The surface this antibody covers is mostly helical, with a few loop residues, and it mixes charged side chains with small polar and hydrophobic ones. It belongs to an aminoglycoside phosphotransferase family protein from Actinomycetes.

Target sequence: FRPLHEMCDLWAAEFEEKYAAAPEVLDPGVARAGIALFRSLPRTADSTVLLGTDVHGANILAAEREPWLVIDPKPYLGDPAYDVLQHMLNCEDRLYADPAGLADRMAGLTGLDPERVRLWLFARCVQEAPEWPVTRAVARRLAP

Starting antibody Fv: VH: EVQLVESGGGLVQPGGSLRLSCAASGLTVSNNSMRWVRQAPGKGLEWVSLIKTDGTTLYADSVKGRFIISRHNSKNILYLQMNSLRAEDTAVYFCARRNSTGSLDVWGQGTAVTVSA VL: DIQLTQSPSFLSASVGDRVTITCRASQGVYAVLAWYQQKPGRAPKLLIYAAVILKSGVPSRFSGSGSGTVFTLTISSLQPEDFATYYCQQYDTDRVTFGQGTKLEIK

In silico complex, binder last:
């Protein structure tokens, strides 16, 4: 299995291209912090587990009738705090309303370190910000 | 308040042994990845040893085979047993905690070790 | 092991000056780099982690930049309490390493 940091490095490079083309989406300080964390967090985990990022070529959201997304079917080995991100991103209304509270509740339910979950959420929202306006607002509020 | 307090330093002859202690409060040693870092007089910082939450230990090449890191969970103390001491082991020894981001955010004030005939 | 080389090793500056300290790694450490401040007779204090993020409580005159192999610590306007020795540290591997230090003294 591939390490999570390889995926994160690819997505960070993609963000940097998109951000160069549209630098108004985030303050440069917020963008730098988010990408630094997106690269560093996968390398500093206390433990590594098999991540359920996408175990098959298709991912069906049980609570939503959204357009189907094809996600990379390769599982990764990495930080268990990464896996909780998909659940929070799927809760767009709660994410927008209270992202720190959502992260703290998720950390409490899963037994993960709340600070690390918040940093991952921030970094993931920065990485998505060029194409997902809700994540811009979330990133600004979570910025360390 | 999180605090780390080192003790057990002193003067020792070459070839001797010494055990350093690091008493923790406000954090649990067994739930944290812990480090020993030393600083020779007038010199920079040098990593010495670590113990992870799962008990995995690692040592700098300069001390491997001579130093043993350990912990006593119920007393909440980190130890460094130093054997076969040499003049180049003379330093202030710090204990430190690795935080959730991977950096060393809590340090003790250090305990001085002098190895001299 | 990953070697870190700081430049300059020694720096003399006045209160109010802008100071830049450079840390070069022998191989890429991505953004897995920290900066520490140490005053004589005291323990090191974490200033910056992930190359660019200020630890809570650190004054905003401190900033970090860089990625890969070259990193900088900048103090935008020196204060009397900033005269100290500064260390970079990579933590990309369990065998962490520190730069040799940069001593910053008042002119």
């Amino acid at each position: 299995f591939r390490p999570l940091h390889e995926m994160c490095d690819l997505w960070a490079a993609e963000f940097e291209e998109k951000y160069a083309a549209a630098p108004e989406v985030l303050d440069p300080g917020v963008a730098r912090a988010g990408i630094a964390l997106f690269r560093s967090l996968p390398r500093t985990a206390d433990s590594t587990v098999l991540l359920g990022t996408d175990v098959h070529g298709a991912n069906i959201l049980a609570a939503e009738r959204e357009p189907w997304l094809v996600i990379d079917p390769k599982p990764y080995l990495g930080d268990p705090a990464y896996d909780v991100l998909q659940h929070m991103l799927n809760c767009e209304d709660r994410l927008y309303a209270d992202p720190a509270g959502l992260a703290d509740r998720m950390a409490g339910l899963t037994g993960l370190d709340p600070e690390r979950v918040r940093l991952w959420l921030f970094a993931r929202c920065v990485q998505e910000a060029p194409e997902w306006p809700v994540t811009r607002a979330v990133a600004r509020r979570l910025a360390p | 308040e999180v605090q780390l307090v080192e003790s057990g330093g002193g003067l020792v002859q070459p070839g001797g042994s010494l055990r350093l202690s690091c008493a923790a409060s406000g954090l649990t040693v067994s739930n944290n990845s812990m480090r020993w870092v030393r600083q020779a007089p007038g010199k920079g910082l040098e990593w010495v040893s670590l113990i992870k939450t799962d008990g995995t230990t690692l040592y700098a090449d300069s001390v491997k085979g001579r130093f043993i890191i350990s912990r006593h969970n119920s007393k909440n103390i980190l130890y460094l047993q130093m054997n076969s001491l040499r003049a180049e082991d003379t330093a202030v020894y710090f204990c430190a905690r690795r935080n959730s981001t991977g950096s060393l955010d809590v340090w003790g004030q250090g305990t001085a070790v002098t190895v001299s005939a | 092991d990953i070697q870190l080389t700081q430049s300059p090793s020694f720096l003399s500056a006045s209160v109010g000056d802008r100071v830049t300290i450079t840390c070069r790694a022998s191989q890429g450490v991505y953004a897995v780099l920290a900066w520490y401040q140490q005053k004589p007779g005291r323990a090191p204090k974490l200033l910056i982690y992930a190359a660019v993020i200020l630890k809570s409580g650190v004054p905003s005159r401190f900033s970090g930049s860089g990625s890969g192999t070259v990193f900088t610590l900048t103090i935008s306007s020196l204060q009397p309490e900033d005269f100290a020795t500064y260390y970079c540290q990579q933590y990309d591997t369990d065998r962490v390493t520190f730069g040799q230090g940069t001593k910053l003294e008042i002119k």

Numbering runs sequentially along each chain, not by an antibody scheme. Every structure and outcome here comes from a computer prediction, and none from an experiment.

At the start, the light chain lies against the target's helical stretch from Arg32 to Arg43, where light-chain Asp92 forms a salt bridge with Arg43. The heavy chain's CDR-H3 loop reaches the target's Thr44, Asp46, Asp113 and Arg116. Each step mutates the parent, meaning the best design so far, and is compared with it.

## Step 1: Light-chain 30 and 32

What happens with histidine in place of light-chain Tyr30 and glycine in place of light-chain Val32?

Result: The design is a better predicted binder and becomes the parent. Histidine keeps tyrosine's packing against the target's Arg43 and adds a hydrogen bond to it. Glycine gives up valine's packing on Ser40 and Arg43, only grazing Ser40. The new bond or the freed space may help, but the paired change cannot separate them.

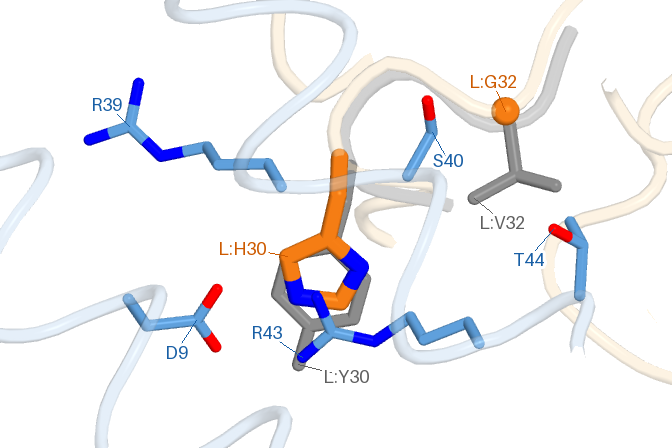
Light-chain Tyr30 to histidine and Val32 to glycine near Ser40 and Arg43, with old side chains gray, new ones orange and target residues blue. Here and below, any dashes link polar atoms that lie close in one sampled model; the discussion ignores those that don't recur across predictions.

## Step 2: Light-chain 32 and 49

How does the design fare with glutamine in place of light-chain Gly32 and isoleucine in place of light-chain Tyr49?

Result: It is a far poorer predicted binder, and the parent stays. In the parent, Gly32 grazes the target's Ser40, while Tyr49, a framework residue, brushes Leu37, Leu119 and Pro144. The mutant cannot be placed reliably on the target, so its contacts offer no explanation.

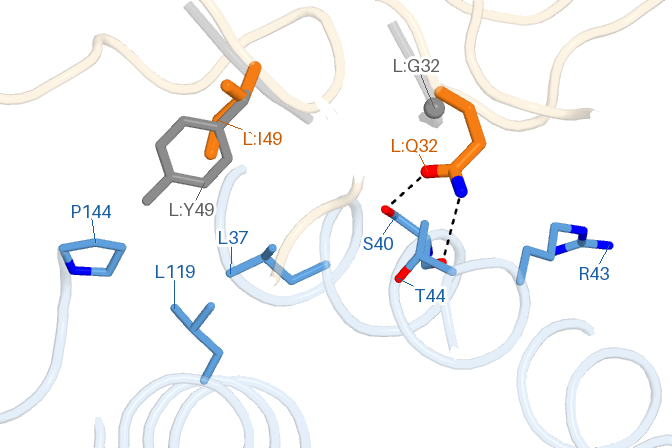
Light-chain Gly32 to glutamine and Tyr49 to isoleucine, with the target's Leu37, Ser40, Leu119 and Pro144.

## Step 3: Light-chain 50

What does threonine in place of light-chain Ala50, in CDR-L2, do?

Result: Predicted binding is about the same, so alanine remains. Alanine lightly touches the target's Ala36, Leu37 and Ser40, whereas threonine packs against Ala36 and Leu37. There seems to be room for the larger side chain, but no reward for it.

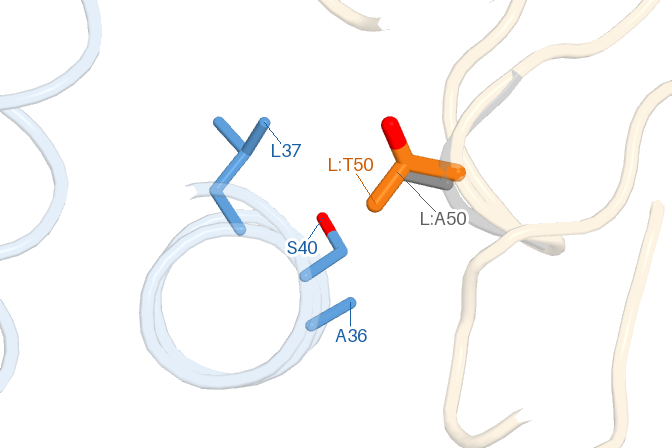
Light-chain Ala50 to threonine, beside the target's Ala36, Leu37 and Ser40.

## Step 4: Light-chain 50

And with serine in place of light-chain Ala50?

Result: This makes a poorer predicted binder and is dropped. Serine packs on the target's Ala36 and hydrogen-bonds to Ser40, so the contacts alone do not explain the decline. Possibly a hydroxyl is costly to bury here, and threonine offsets that cost with its methyl group.

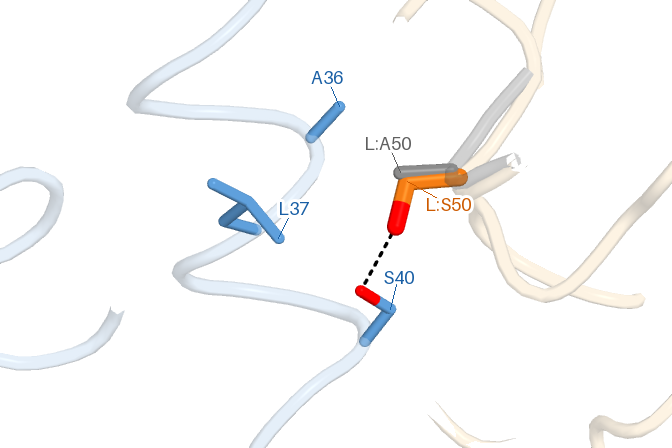
Light-chain Ala50 to serine, beside the target's Ala36, Leu37 and Ser40.

## Step 5: Heavy-chain 100

What follows from glutamine in place of heavy-chain Ser100, in CDR-H3?

Result: A better predicted binder emerges as the new parent. The parent's serine packs against the target's Glu115 and Arg116, and its backbone hydrogen-bonds to Arg116. Glutamine keeps all this and both packs against and hydrogen-bonds to Asp113. Its longer, neutral side chain probably spans this charged patch more fully. Elsewhere, light-chain Val52 gains packing on the target's Arg32.

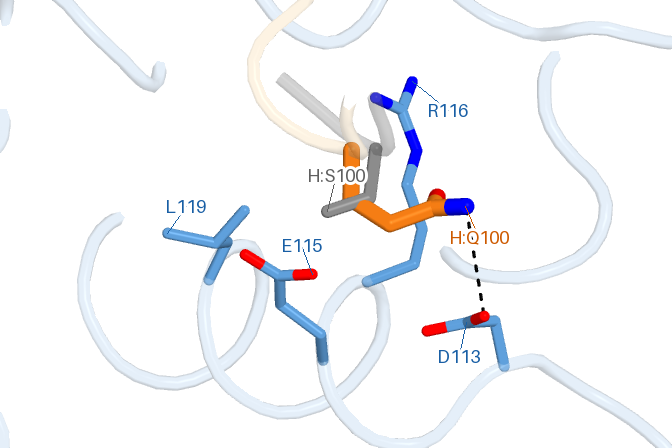
Heavy-chain Ser100 to glutamine, with the target's Asp113, Glu115 and Arg116.

## Step 6: Heavy-chain 101

Next door, what is the effect of alanine in place of heavy-chain Thr101?

Result: The mutant is a better predicted binder, and alanine is carried forward. Threonine packs on the target's Leu119, while alanine only skims Leu41, Thr44 and Leu119. The gain therefore does not come from tighter contact. A small nonpolar group may simply sit more easily beside these leucines.

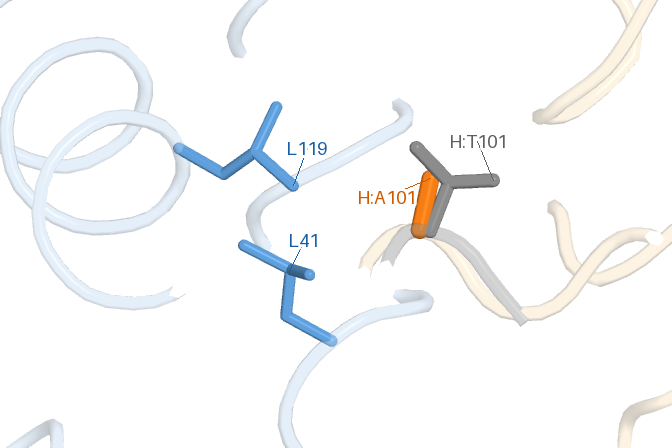
Heavy-chain Thr101 to alanine, near the target's Leu41 and Leu119.

## Step 7: Heavy-chain 102 and light-chain 49

What about serine in place of heavy-chain Gly102, together with arginine in place of light-chain Tyr49?

Result: The pair gives a far poorer predicted binder and is discarded. In the parent, Gly102 just reaches the target's Thr44, and Tyr49 just reaches Pro144. No dependable binding arrangement is predicted for the mutant, and neither mutation can be singled out.

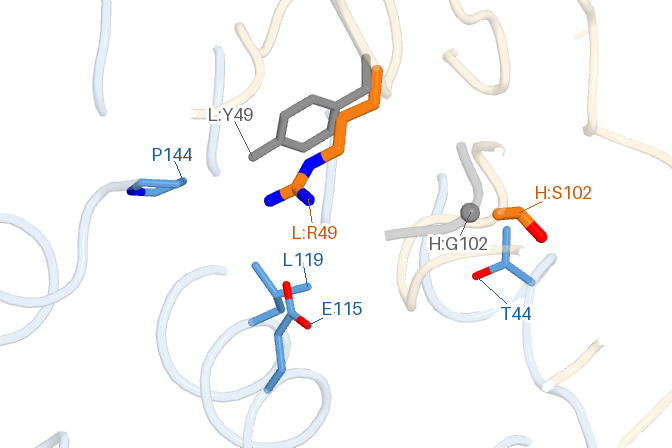
Heavy-chain Gly102 to serine and light-chain Tyr49 to arginine, with the target's Thr44, Leu119 and Pro144.

## Step 8: Heavy-chain 100 and light-chain 30

What happens with serine in place of heavy-chain Gln100 and tyrosine in place of light-chain His30, both starting residues?

Result: The design is a poorer predicted binder, so the parent stands. Serine hydrogen-bonds to the target's Asp113 but lacks glutamine's packing there. Tyrosine packs on Arg43 without histidine's hydrogen bond, and the salt bridge from light-chain Asp92 to Arg43 disappears. Heavy-chain Lys52 and Thr53 gain contacts with the target's Asp46, apparently too little to compensate.

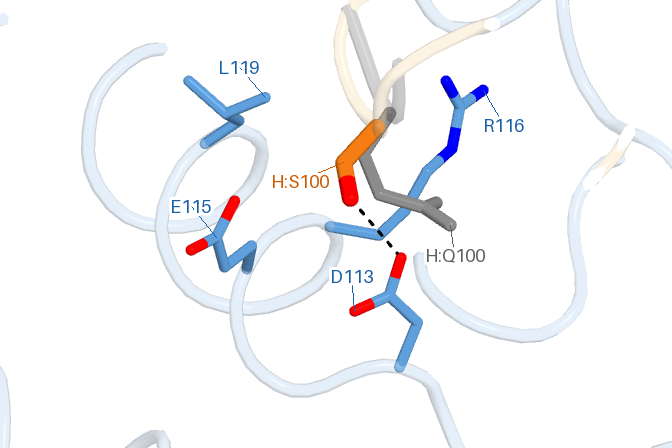
Heavy-chain Gln100 to serine, with the target's Asp113, Glu115 and Arg116.

## Step 9: Heavy-chain 101

How does glutamate in place of heavy-chain Ala101 fare?

Result: It yields a far poorer predicted binder, and alanine stays. Where alanine makes only light contact, glutamate packs on the target's Leu119, and its backbone hydrogen-bonds to Thr44. The likely cost is putting a long, charged side chain among leucines, which fits alanine also outperforming the polar threonine.

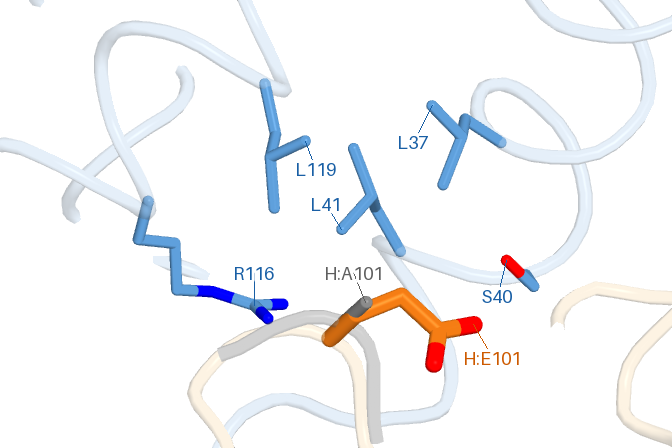
Heavy-chain Ala101 to glutamate, near the target's Leu37, Leu41 and Leu119.

## Step 10: Light-chain 31 and 32

What comes of asparagine in place of light-chain Ala31 and glutamine in place of light-chain Gly32?

Result: This design is a far poorer predicted binder and is set aside. Asparagine trades alanine's packing on the target's Ala36 for a hydrogen bond to its backbone. Glutamine hydrogen-bonds to Ser40 and packs on Ser40 and Arg43. Meanwhile, light-chain Ile53 gains the target's Ala36 but loses Pro144, and light-chain Asp92 loses its salt bridge to Arg43. Together, the larger residues may shift the light chain's position.

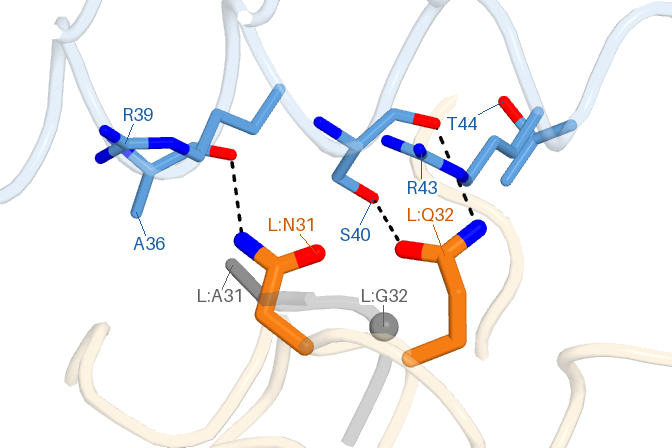
Light-chain Ala31 to asparagine and Gly32 to glutamine, along the target's Ala36, Ser40 and Arg43.

## Step 11: Heavy-chain 33

What does tryptophan in place of heavy-chain Ser33, in CDR-H1, bring?

Result: The mutant is neither a clearly better nor a clearly poorer predicted binder, and serine is kept. Serine hardly meets the target's Asp46, whereas tryptophan and heavy-chain Thr53 now both pack on it and hydrogen-bond to it. However, heavy-chain Arg98 loses its salt bridge to Asp46 and its packing on Thr44. The gains and losses seem to cancel.

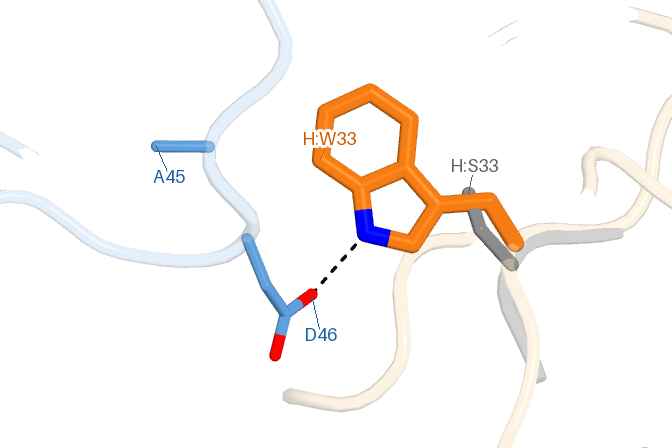
Heavy-chain Ser33 to tryptophan, beside the target's Ala45 and Asp46.

## Step 12: Light-chain 32

What happens with isoleucine in place of light-chain Gly32?

Result: A poorer predicted binder results, and glycine remains. Isoleucine packs on the target's Ser40, Arg43 and Thr44, well beyond glycine's reach. Yet heavy-chain Arg98 stops packing on Thr44, light-chain Ala31 stops packing on Ala36, and light-chain Asp92 loses its salt bridge to Arg43. This single mutation suggests that bulk here displaces neighbouring contacts, in keeping with the valine and glutamine variants.

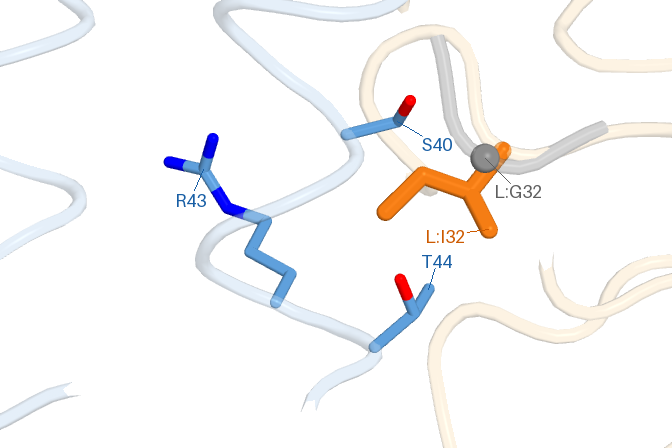
Light-chain Gly32 to isoleucine, facing the target's Ser40, Arg43 and Thr44.

## Step 13: Light-chain 49 and 91

How about arginine in place of light-chain Tyr49 and isoleucine in place of light-chain Tyr91?

Result: The combination is a far poorer predicted binder and is not kept. In the parent, Tyr49 brushes the target's Pro144, and Tyr91 packs on Thr44. The mutant's placement is too uncertain to interpret, as in the earlier designs that replace Tyr49, though each of those also carries another mutation.

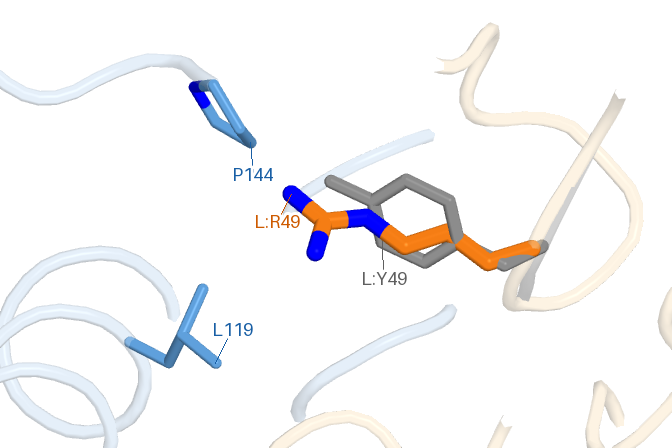
Light-chain Tyr49 to arginine, near the target's Leu119 and Pro144.

## Step 14: Heavy-chain 102 and light-chain 91

What follows from leucine in place of heavy-chain Gly102 and threonine in place of light-chain Tyr91?

Result: These make a far poorer predicted binder, leaving the parent unchanged. Leucine packs on the target's Ser40 and Thr44, where glycine only grazes Thr44, while threonine retains little of tyrosine's packing on Thr44. Heavy-chain Thr53 gains contact with the target's Asp46. Crowding in CDR-H3, loss of the aromatic ring, or both could be responsible.

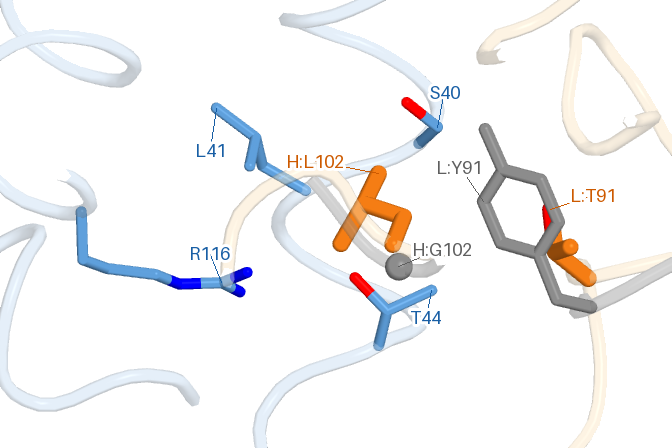
Heavy-chain Gly102 to leucine and light-chain Tyr91 to threonine, around the target's Ser40 and Thr44.

## Step 15: Heavy-chain 100 and light-chain 30

What is the effect of threonine in place of heavy-chain Gln100 with tyrosine in place of light-chain His30?

Result: The design is a far poorer predicted binder, and the parent holds. Threonine keeps the contacts with the target's Glu115 and Arg116 but misses Asp113. Arg43 again loses its hydrogen bond from light-chain position 30 and its salt bridge with light-chain Asp92. Only threonine distinguishes this design from step 8, so the missing bond to Asp113 may explain the steeper fall.

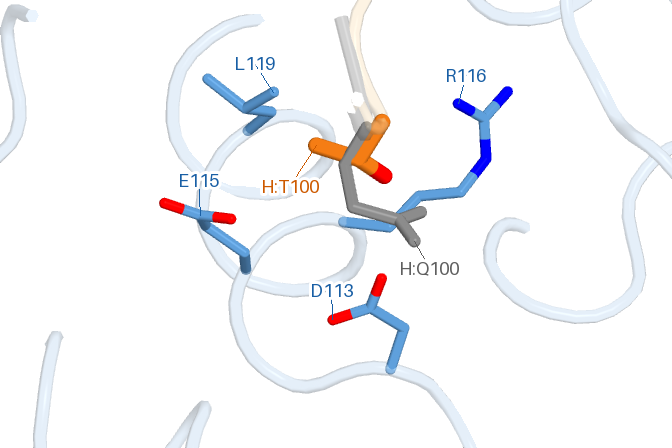
Heavy-chain Gln100 to threonine, with the target's Asp113, Glu115 and Arg116.

## The final design

The best design is the parent from step 6, carrying light-chain His30 and Gly32 and heavy-chain Gln100 and Ala101. It is a far better predicted binder than the starting antibody, and its interface is modelled with confidence.

Final sequences: VH: EVQLVESGGGLVQPGGSLRLSCAASGLTVSNNSMRWVRQAPGKGLEWVSLIKTDGTTLYADSVKGRFIISRHNSKNILYLQMNSLRAEDTAVYFCARRNQAGSLDVWGQGTAVTVSA VL: DIQLTQSPSFLSASVGDRVTITCRASQGVHAGLAWYQQKPGRAPKLLIYAAVILKSGVPSRFSGSGSGTVFTLTISSLQPEDFATYYCQQYDTDRVTFGQGTKLEIK

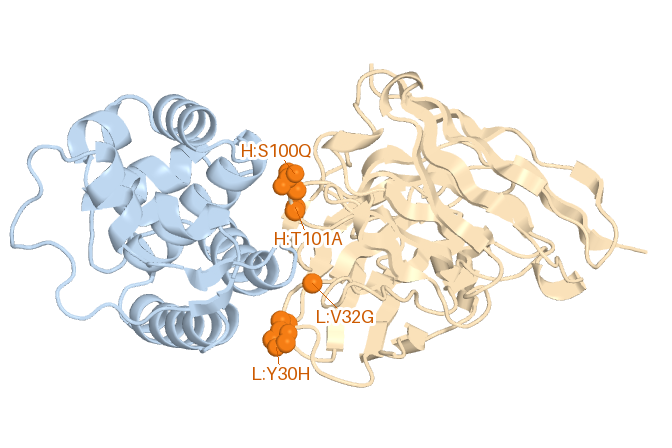
The whole final complex, with the target pale blue, the antibody pale orange and side chains that differ from the start shown as orange spheres.

## What this target wants

The predictions favor polar partners for the target's charged residues. Arg43 takes a hydrogen bond from light-chain His30 and a salt bridge from light-chain Asp92, a bridge that several poorer designs lose. Asp46 pairs with heavy-chain Arg98, which also holds Thr44. The patch of Asp113, Glu115 and Arg116 suits a long, neutral hydrogen-bonding residue, glutamine, at heavy-chain 100.

Packing completes the modelled interface: light-chain Ala31 on the target's Ala36, light-chain Val52 on Arg32, light-chain Ile53 on Ala33, Leu37 and Pro144, and light-chain Tyr91 on Thr44.

Between these anchors, the predictions favor small residues, with glycine at light-chain 32 and alanine at heavy-chain 101. They disfavor bulk at the first, glutamate at the second and serine at light-chain 50. Light-chain Ala31, Tyr49 and Tyr91 and heavy-chain Gly102 are safest left alone, although the evidence comes only from paired mutations. Above all, judge a new contact by what it displaces and what it buries, since added contacts here often accompany poorer predicted binding.